# Side-chain replacements in a minibinder for a DUF3024 protein

The target is a DUF3024 domain-containing protein from Chloroflexota.

Target sequence: MNPTEYLIVIKTTIVANPIIASHQITRQRSSDYDAYIRVIASFIDNSRLEIMEYARITVEDDMELTRYSYHWMDSDNNLLIRWDNAEHYPDLPNFPYHLHDGDEKNVVPGEPMNISRVLDLIAERLEK

Starting binder: MSREEREEFERAMEELDELFEEFLQDFVKKYGNSPDKRKIIKLFVKIYLRIRRRIESAFEEAAQ

Predicted structure:
Amino acid sequence: MNPTEYLIVIKTTIVANPIIASHQITRQRSSDYDAYIRVIASFIDNSRLEIMEYARITVEDDMELTRYSYHWMDSDNNLLIRWDNAEHYPDLPNFPYHLHDGDEKNVVPGEPMNISRVLDLIAERLEK
Amino acid sequence: MSREEREEFERAMEELDELFEEFLQDFVKKYGNSPDKRKIIKLFVKIYLRIRRRIESAFEEAAQ
């Protein structure tokens, strides 16, 4: 898979997701060796997800998601959860994977994420 | 093949990608994305990427 194909897969994943009411791609860029995308998705409950992904081609000619931020907020722009892998918390278990739960300063250990996994977690919360 | 011709090809491929995205949006709007429909959507994406790679390969072959 190459960087341009990676962007197509990300965009089609968003298009096919049933809880997304609308989305806007605010930036996208690809080269022979990397891809970058930002998307704002609005959900059926009027909450929003700000998506950022940076992926690079590997030596095996596959794509690696190296940096991401998935910022979920309510209709008043209050943080619900942000999943990211920014290297700011080296003492946390599972570094660099973490999330901010309800408050920017409430940082807890996380797991590696991707857009499909984040959307599944949000869908589970919206079912309630 | 000139730089101008390559840039025109790249723009044409971007337009094709946009048309494919619009097609999928319209498909989801009309038919939904139940488990059976998601299988069809995955097949559309797989076929599109195969066609896209063949078009790019044909262009590069003509450029040599």

Every structure and effect described here comes from computer prediction rather than measurement.

## Asn33→Thr

Problem: The binder's loop residue Asn33 hydrogen-bonds to the backbone of target Ala16 and rests against Pro18. How does threonine compare?

Solution: This candidate scores above the start and becomes the working design. Thr33 gives up the hydrogen bond but lies against both Ala16 and Pro18, whose nonpolar surfaces probably suit its methyl group. Elsewhere, binder Glu56 comes near the like-charged target Glu5.

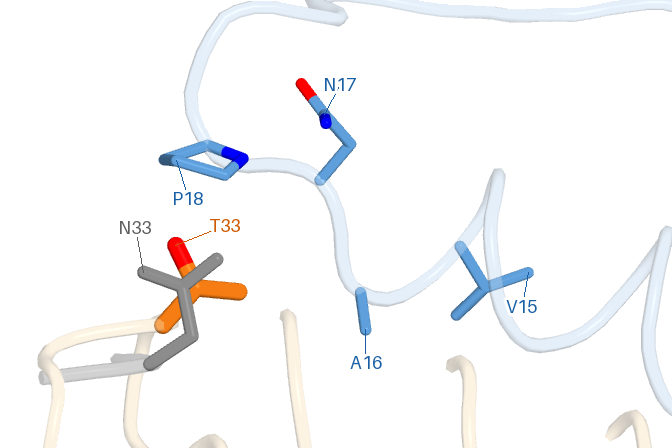
Asn33→Thr beside target Val15, Ala16, Asn17 and Pro18, with the old side chain gray, the new one orange and target residues blue. Here and below, any dashes link polar atoms that lie close in one sampled model; only those that persist from model to model count as bonds in the text.

## Tyr48→Arg

Problem: Tyr48, on the binder's second helix, only grazes target Ile8. Can arginine stand in?

Solution: The candidate scores far below the working design, and no reliable bound arrangement emerges. The aromatic ring may support the interface in a way that a flexible, charged side chain cannot.

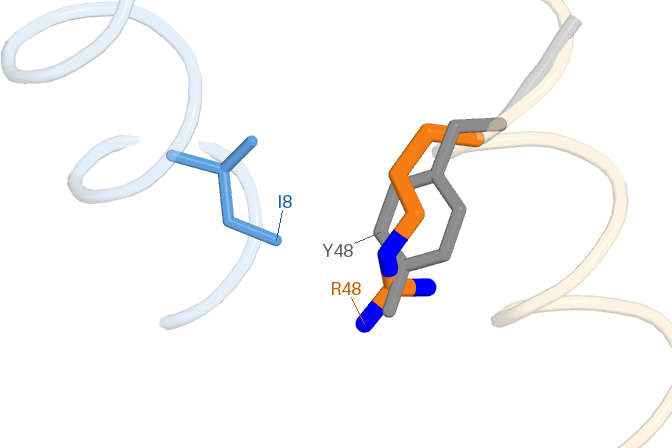
Tyr48→Arg with target Ile8.

## Val45→Ala/Arg52→Ala

Problem: In the second helix, Val45 meets target Thr12, while Arg52 brushes Asn2, Thr4, Glu5 and Ile8. What happens when both become alanine?

Solution: The pair is predicted to be strongly deleterious, leaving the binder's placement uncertain. Lost packing is a plausible cause, but the two effects cannot be separated.

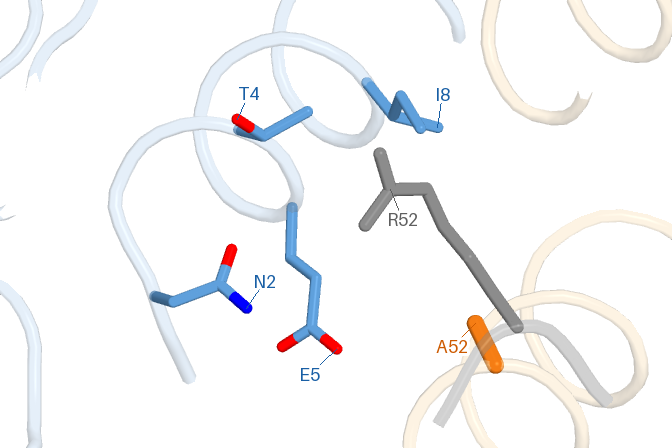
Arg52→Ala with target Asn2, Thr4, Glu5 and Ile8.

## Gln25→Arg

Problem: Gln25, on the binder's first helix, lies against target Val15. What does arginine do here?

Solution: It scores below the working design. Arg25 still meets Val15, so the contacts offer no explanation, though its positive charge or extra length may be unwelcome.

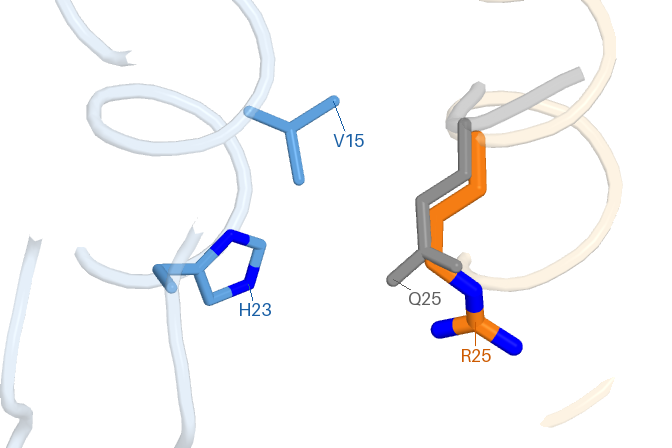
Gln25→Arg near target Val15 and His23.

## Arg38→Ala/Arg52→Asn

Problem: Binder Arg38 lightly touches target Ala16 and Pro18, and Arg52 skims Asn2, Thr4, Glu5 and Ile8. How do two shorter, uncharged residues fare?

Solution: The candidate falls far below the working design and yields no trustworthy complex. Both collapses involving a pair have removed Arg52, which suggests a role for it without isolating one.

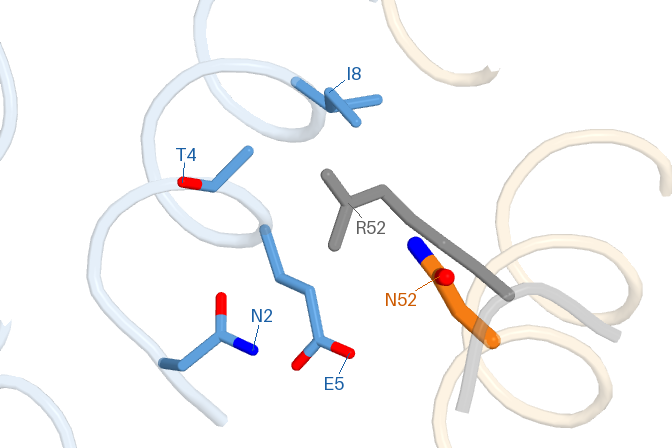
Arg52→Asn with target Asn2, Thr4, Glu5 and Ile8.

## Gln25→Glu

Problem: What if binder Gln25, beside target Val15, takes a negative charge with little change in shape?

Solution: The replacement is predicted to be beneficial and is carried forward. The Val15 contact persists. With glutamate above glutamine and arginine below it, a preference for negative charge is a reasonable inference, although no salt bridge appears.

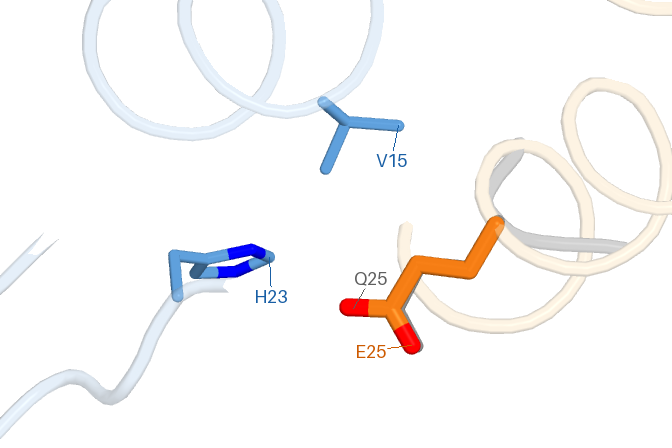
Gln25→Glu near target Val15 and His23.

## Glu21→Ile

Problem: Glu21, in the first helix, leans on target Lys11 and forms a salt bridge with it. What follows from a nonpolar replacement?

Solution: Isoleucine scores above the working design and is kept. It makes light contact with target Ile8, Lys11, Thr12 and Val15. Exposed salt bridges often contribute little, and this largely nonpolar patch may be better served by a hydrocarbon side chain.

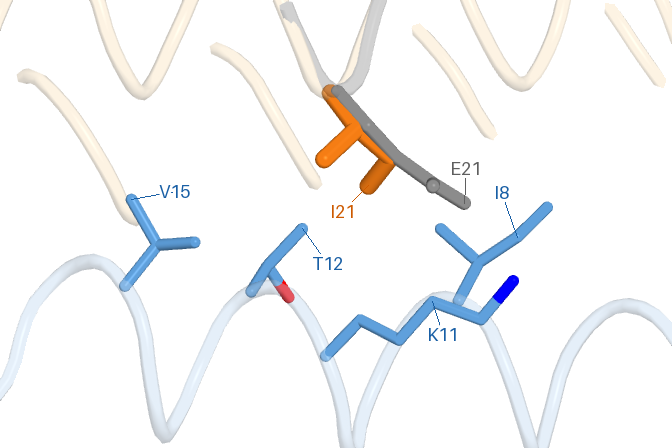
Glu21→Ile among target Ile8, Lys11, Thr12 and Val15.

## Lys42→Gln

Problem: Lys42, in the second helix, has no lasting contact with the target. Does removing its charge matter?

Solution: The change is predicted to be neutral and is not kept. Gln42 makes no stable contact either, which probably explains the indifference.

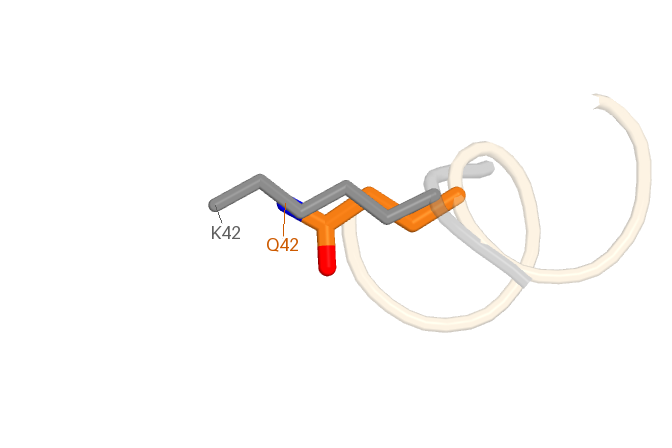
Lys42→Gln, with no target residue close enough to draw.

## Arg52→Thr

Problem: Binder Arg52 now rests against target Thr4 and Ile8. What is the effect of threonine alone?

Solution: The candidate scores far below the working design. Thr52 no longer holds contact with the target, and new packing of binder Phe20 against Ile8, and Ile21 against Ile8 and Lys11, does not compensate. Arginine's reach seems important, consistent with the earlier alanine and asparagine candidates.

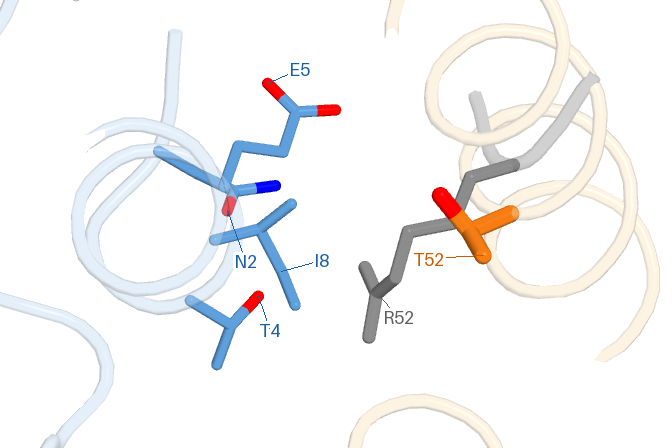
Arg52→Thr with target Asn2, Thr4, Glu5 and Ile8.

## Leu24→Met/Arg38→Ile

Problem: Leu24 in the first helix sits against target Thr12, and Arg38 in the second against Pro18. How do methionine and isoleucine compare?

Solution: Together they are predicted to be deleterious. Met24 only skims Thr12 and Val15, and Ile38 just reaches Ala16. Binder Phe20 gains contact with target Ile8 while Arg52 loses it. Looser packing may be responsible, but neither replacement can be singled out.

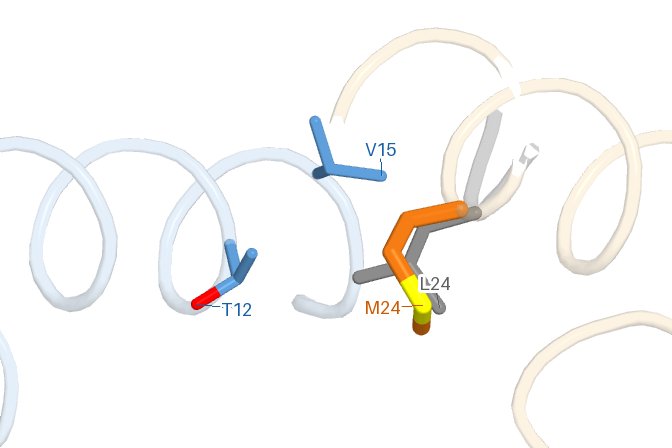
Leu24→Met beside target Thr12 and Val15.

## Ile21→Met

Problem: Binder Ile21 brushes target Ile8, Lys11, Thr12 and Val15. What does a longer, unbranched side chain offer?

Solution: Methionine scores about level with the working design, so isoleucine stays. Met21 settles against Lys11 and Thr12, suggesting that nonpolar character matters more here than exact shape.

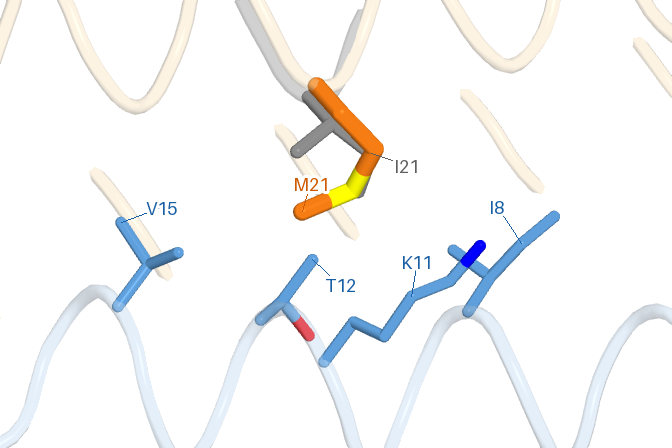
Ile21→Met among target Ile8, Lys11, Thr12 and Val15.

## Ser34→Gly/Val45→Leu

Problem: The binder's loop residue Ser34 has no persistent target contact, while Val45 meets target Thr12. What do glycine and leucine do together?

Solution: The pair scores above the working design, and both are adopted. Leu45 spans target Val9 and Thr12, while Gly34 remains out of contact. Binder Phe20 and Tyr48 now press against Ile8, and Ile21 against Lys11. Leucine may fill the interface better, but glycine could also help by easing the turn between the helices.

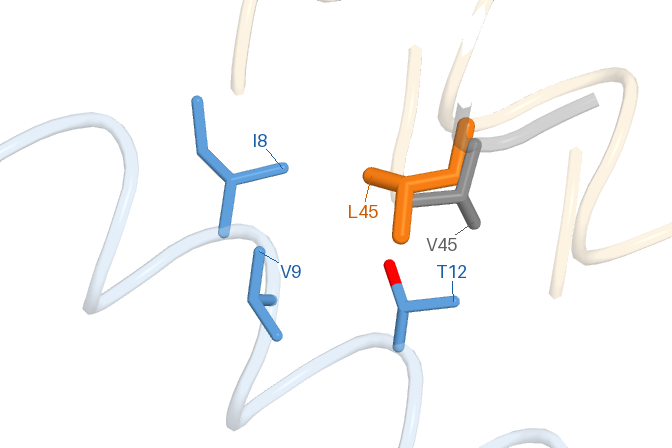
Val45→Leu beside target Ile8, Val9 and Thr12.

## Tyr48→Arg in the updated design

Problem: Binder Tyr48 now sits firmly against target Ile8. How does arginine fare in this setting?

Solution: Again it is predicted to be strongly deleterious. Arg48 keeps no stable target contact, and binder Arg52 also loses Ile8. The ring probably both covers this nonpolar residue and helps position its neighbor one turn along.

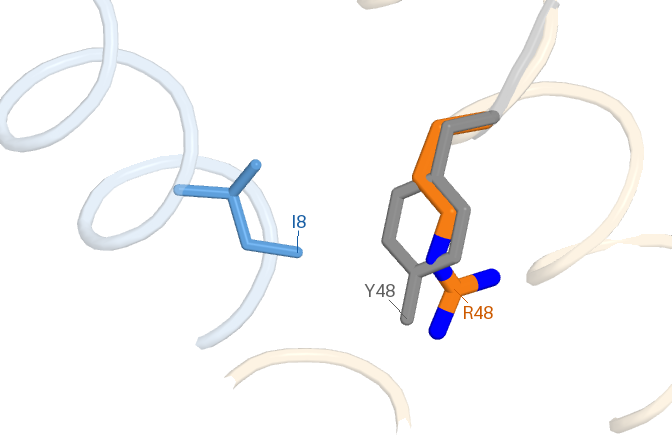
Tyr48→Arg with target Ile8.

## Glu14→Ser/Glu22→Gln

Problem: Neither Glu14 nor Glu22, in the first helix, consistently touches the target. What comes of removing both charges?

Solution: The result is predicted to be neutral, and the working design stands. Neither new residue engages the target, so these positions seem to contribute little to the interface.

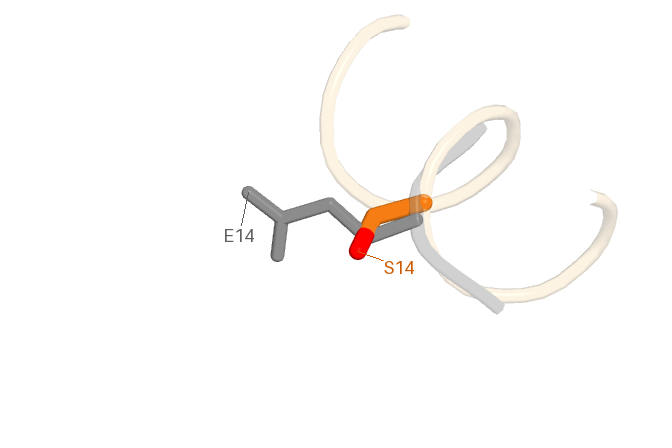
Glu14→Ser, with no target residue within drawing range.

## Ala12→Gly/Glu56→Ile

Problem: Binder Ala12 makes no regular target contact, and Glu56 lies near the like-charged target Glu5. What is the effect of replacing both?

Solution: The candidate scores about the same and is set aside. Neither new residue forms a lasting contact. The repulsion may be minor, or its removal may be offset by glycine weakening the first helix.

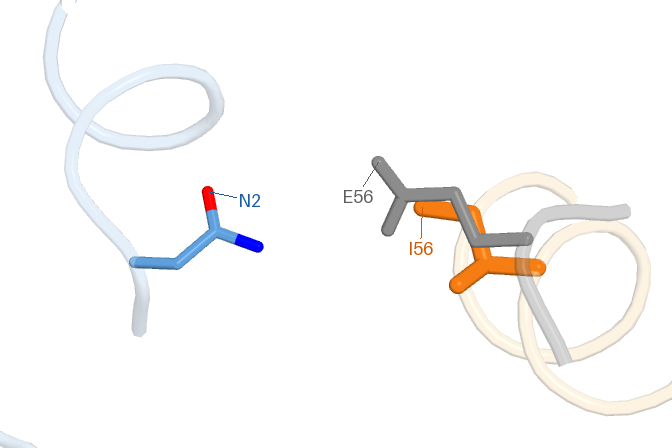
Glu56→Ile near target Asn2.

## Ile41→Phe

Problem: Ile41, in the second helix, covers target Ala16. How does an aromatic ring compare?

Solution: Phenylalanine scores below the working design. It retains Ala16, but binder Arg52 loses target Thr4. The larger ring may nudge the helix out of its preferred position.

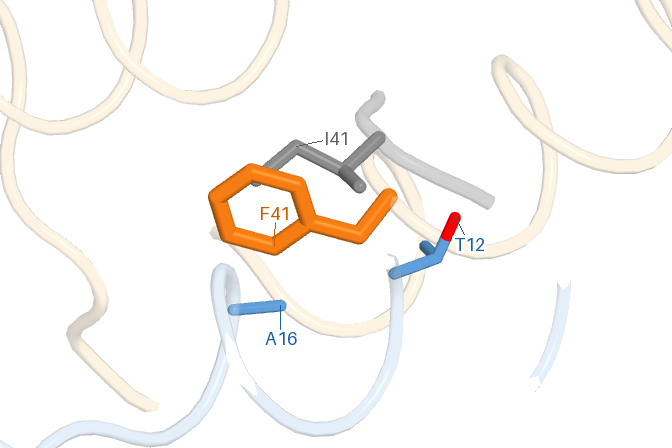
Ile41→Phe beside target Thr12 and Ala16.

## Asp17→Glu

Problem: Asp17, in the first helix, touches target Ile8. What does one extra methylene group change?

Solution: The replacement is predicted to be deleterious. Glu17 keeps Ile8 and gains a salt bridge with target Lys11, but binder Ile21 loses Lys11 and Arg52 loses Thr4. The new ion pair may come at the expense of more useful packing.

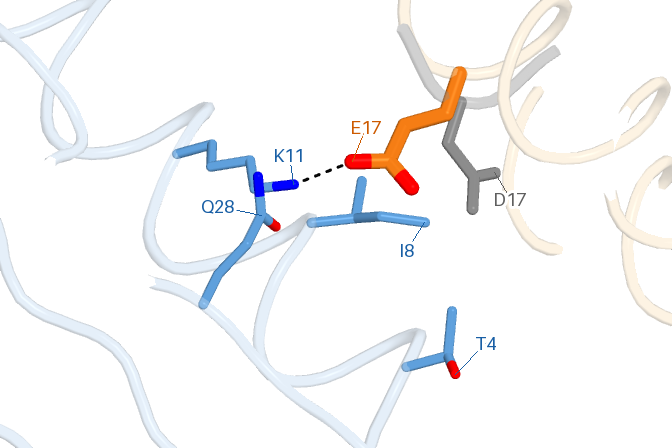
Asp17→Glu with target Thr4, Ile8, Lys11 and Gln28.

## Leu24→Phe/Arg53→Leu

Problem: Binder Leu24 meets target Thr12, while Arg53 lies along target Glu5 and forms a salt bridge with it. How do phenylalanine and leucine fare?

Solution: This candidate scores far below the working design. Phe24 keeps Thr12, but Leu53 only grazes Glu5 and cannot pair with its charge. The lost salt bridge is a likely contributor, although crowding by phenylalanine cannot be excluded.

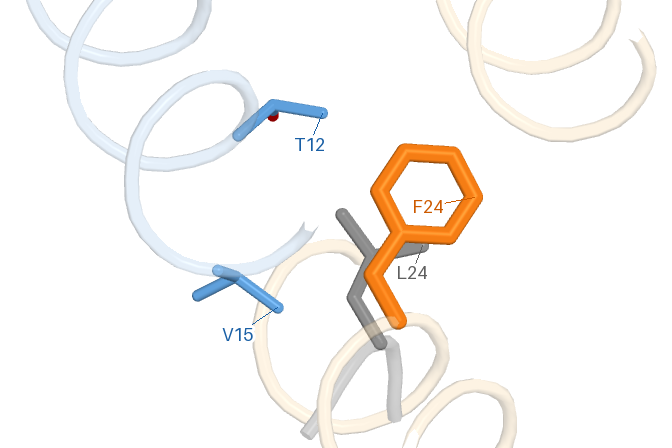
Leu24→Phe beside target Thr12 and Val15.

## The final design

The best design carries Glu21→Ile/Gln25→Glu/Asn33→Thr/Ser34→Gly/Val45→Leu. It scores far above the start, and its interface is predicted with confidence.

Final binder: MSREEREEFERAMEELDELFIEFLEDFVKKYGTGPDKRKIIKLFLKIYLRIRRRIESAFEEAAQ

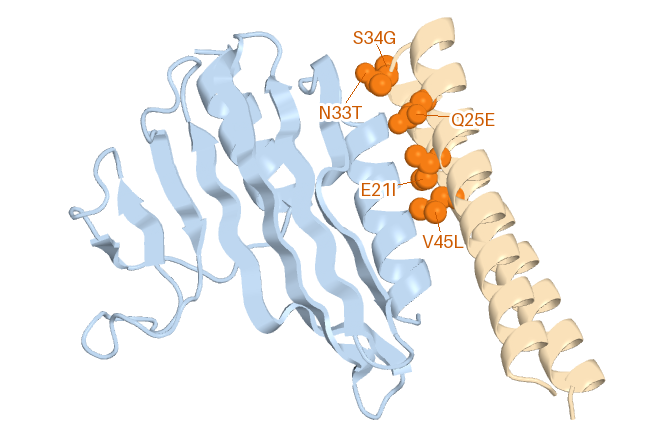
The final complex, with the target pale blue, the binder pale orange and side chains that differ from the start as orange spheres.

## What this target wants

The predictions favor two helices covering the target's helical face from Thr4 to Ala16, with a loop reaching Pro18. Target Ile8 is the hub, met by binder Asp17, Phe20, Tyr48, Leu49 and Arg52. The clearest preferences are for the ring of Tyr48 over arginine and for the long Arg52 over a short side chain.

Further along, the models favor moderately sized nonpolar residues on the binder: isoleucine or methionine at 21 beside target Lys11, and Ile41 over Ala16. Threonine suits position 33 against Ala16 and Pro18, and glutamate suits position 25 beside Val15. Support for Leu24 at Thr12, Leu45 with Gly34, Arg38 at Pro18 and the Arg53 salt bridge to Glu5 comes only from paired replacements.

The predictions argue against arginine at binder positions 25 and 48, shortening 52, an aromatic ring at 41 and lengthening Asp17. They favor packing around target Lys11 over either salt bridge seen there, and show little response to the charge removals tried away from the interface.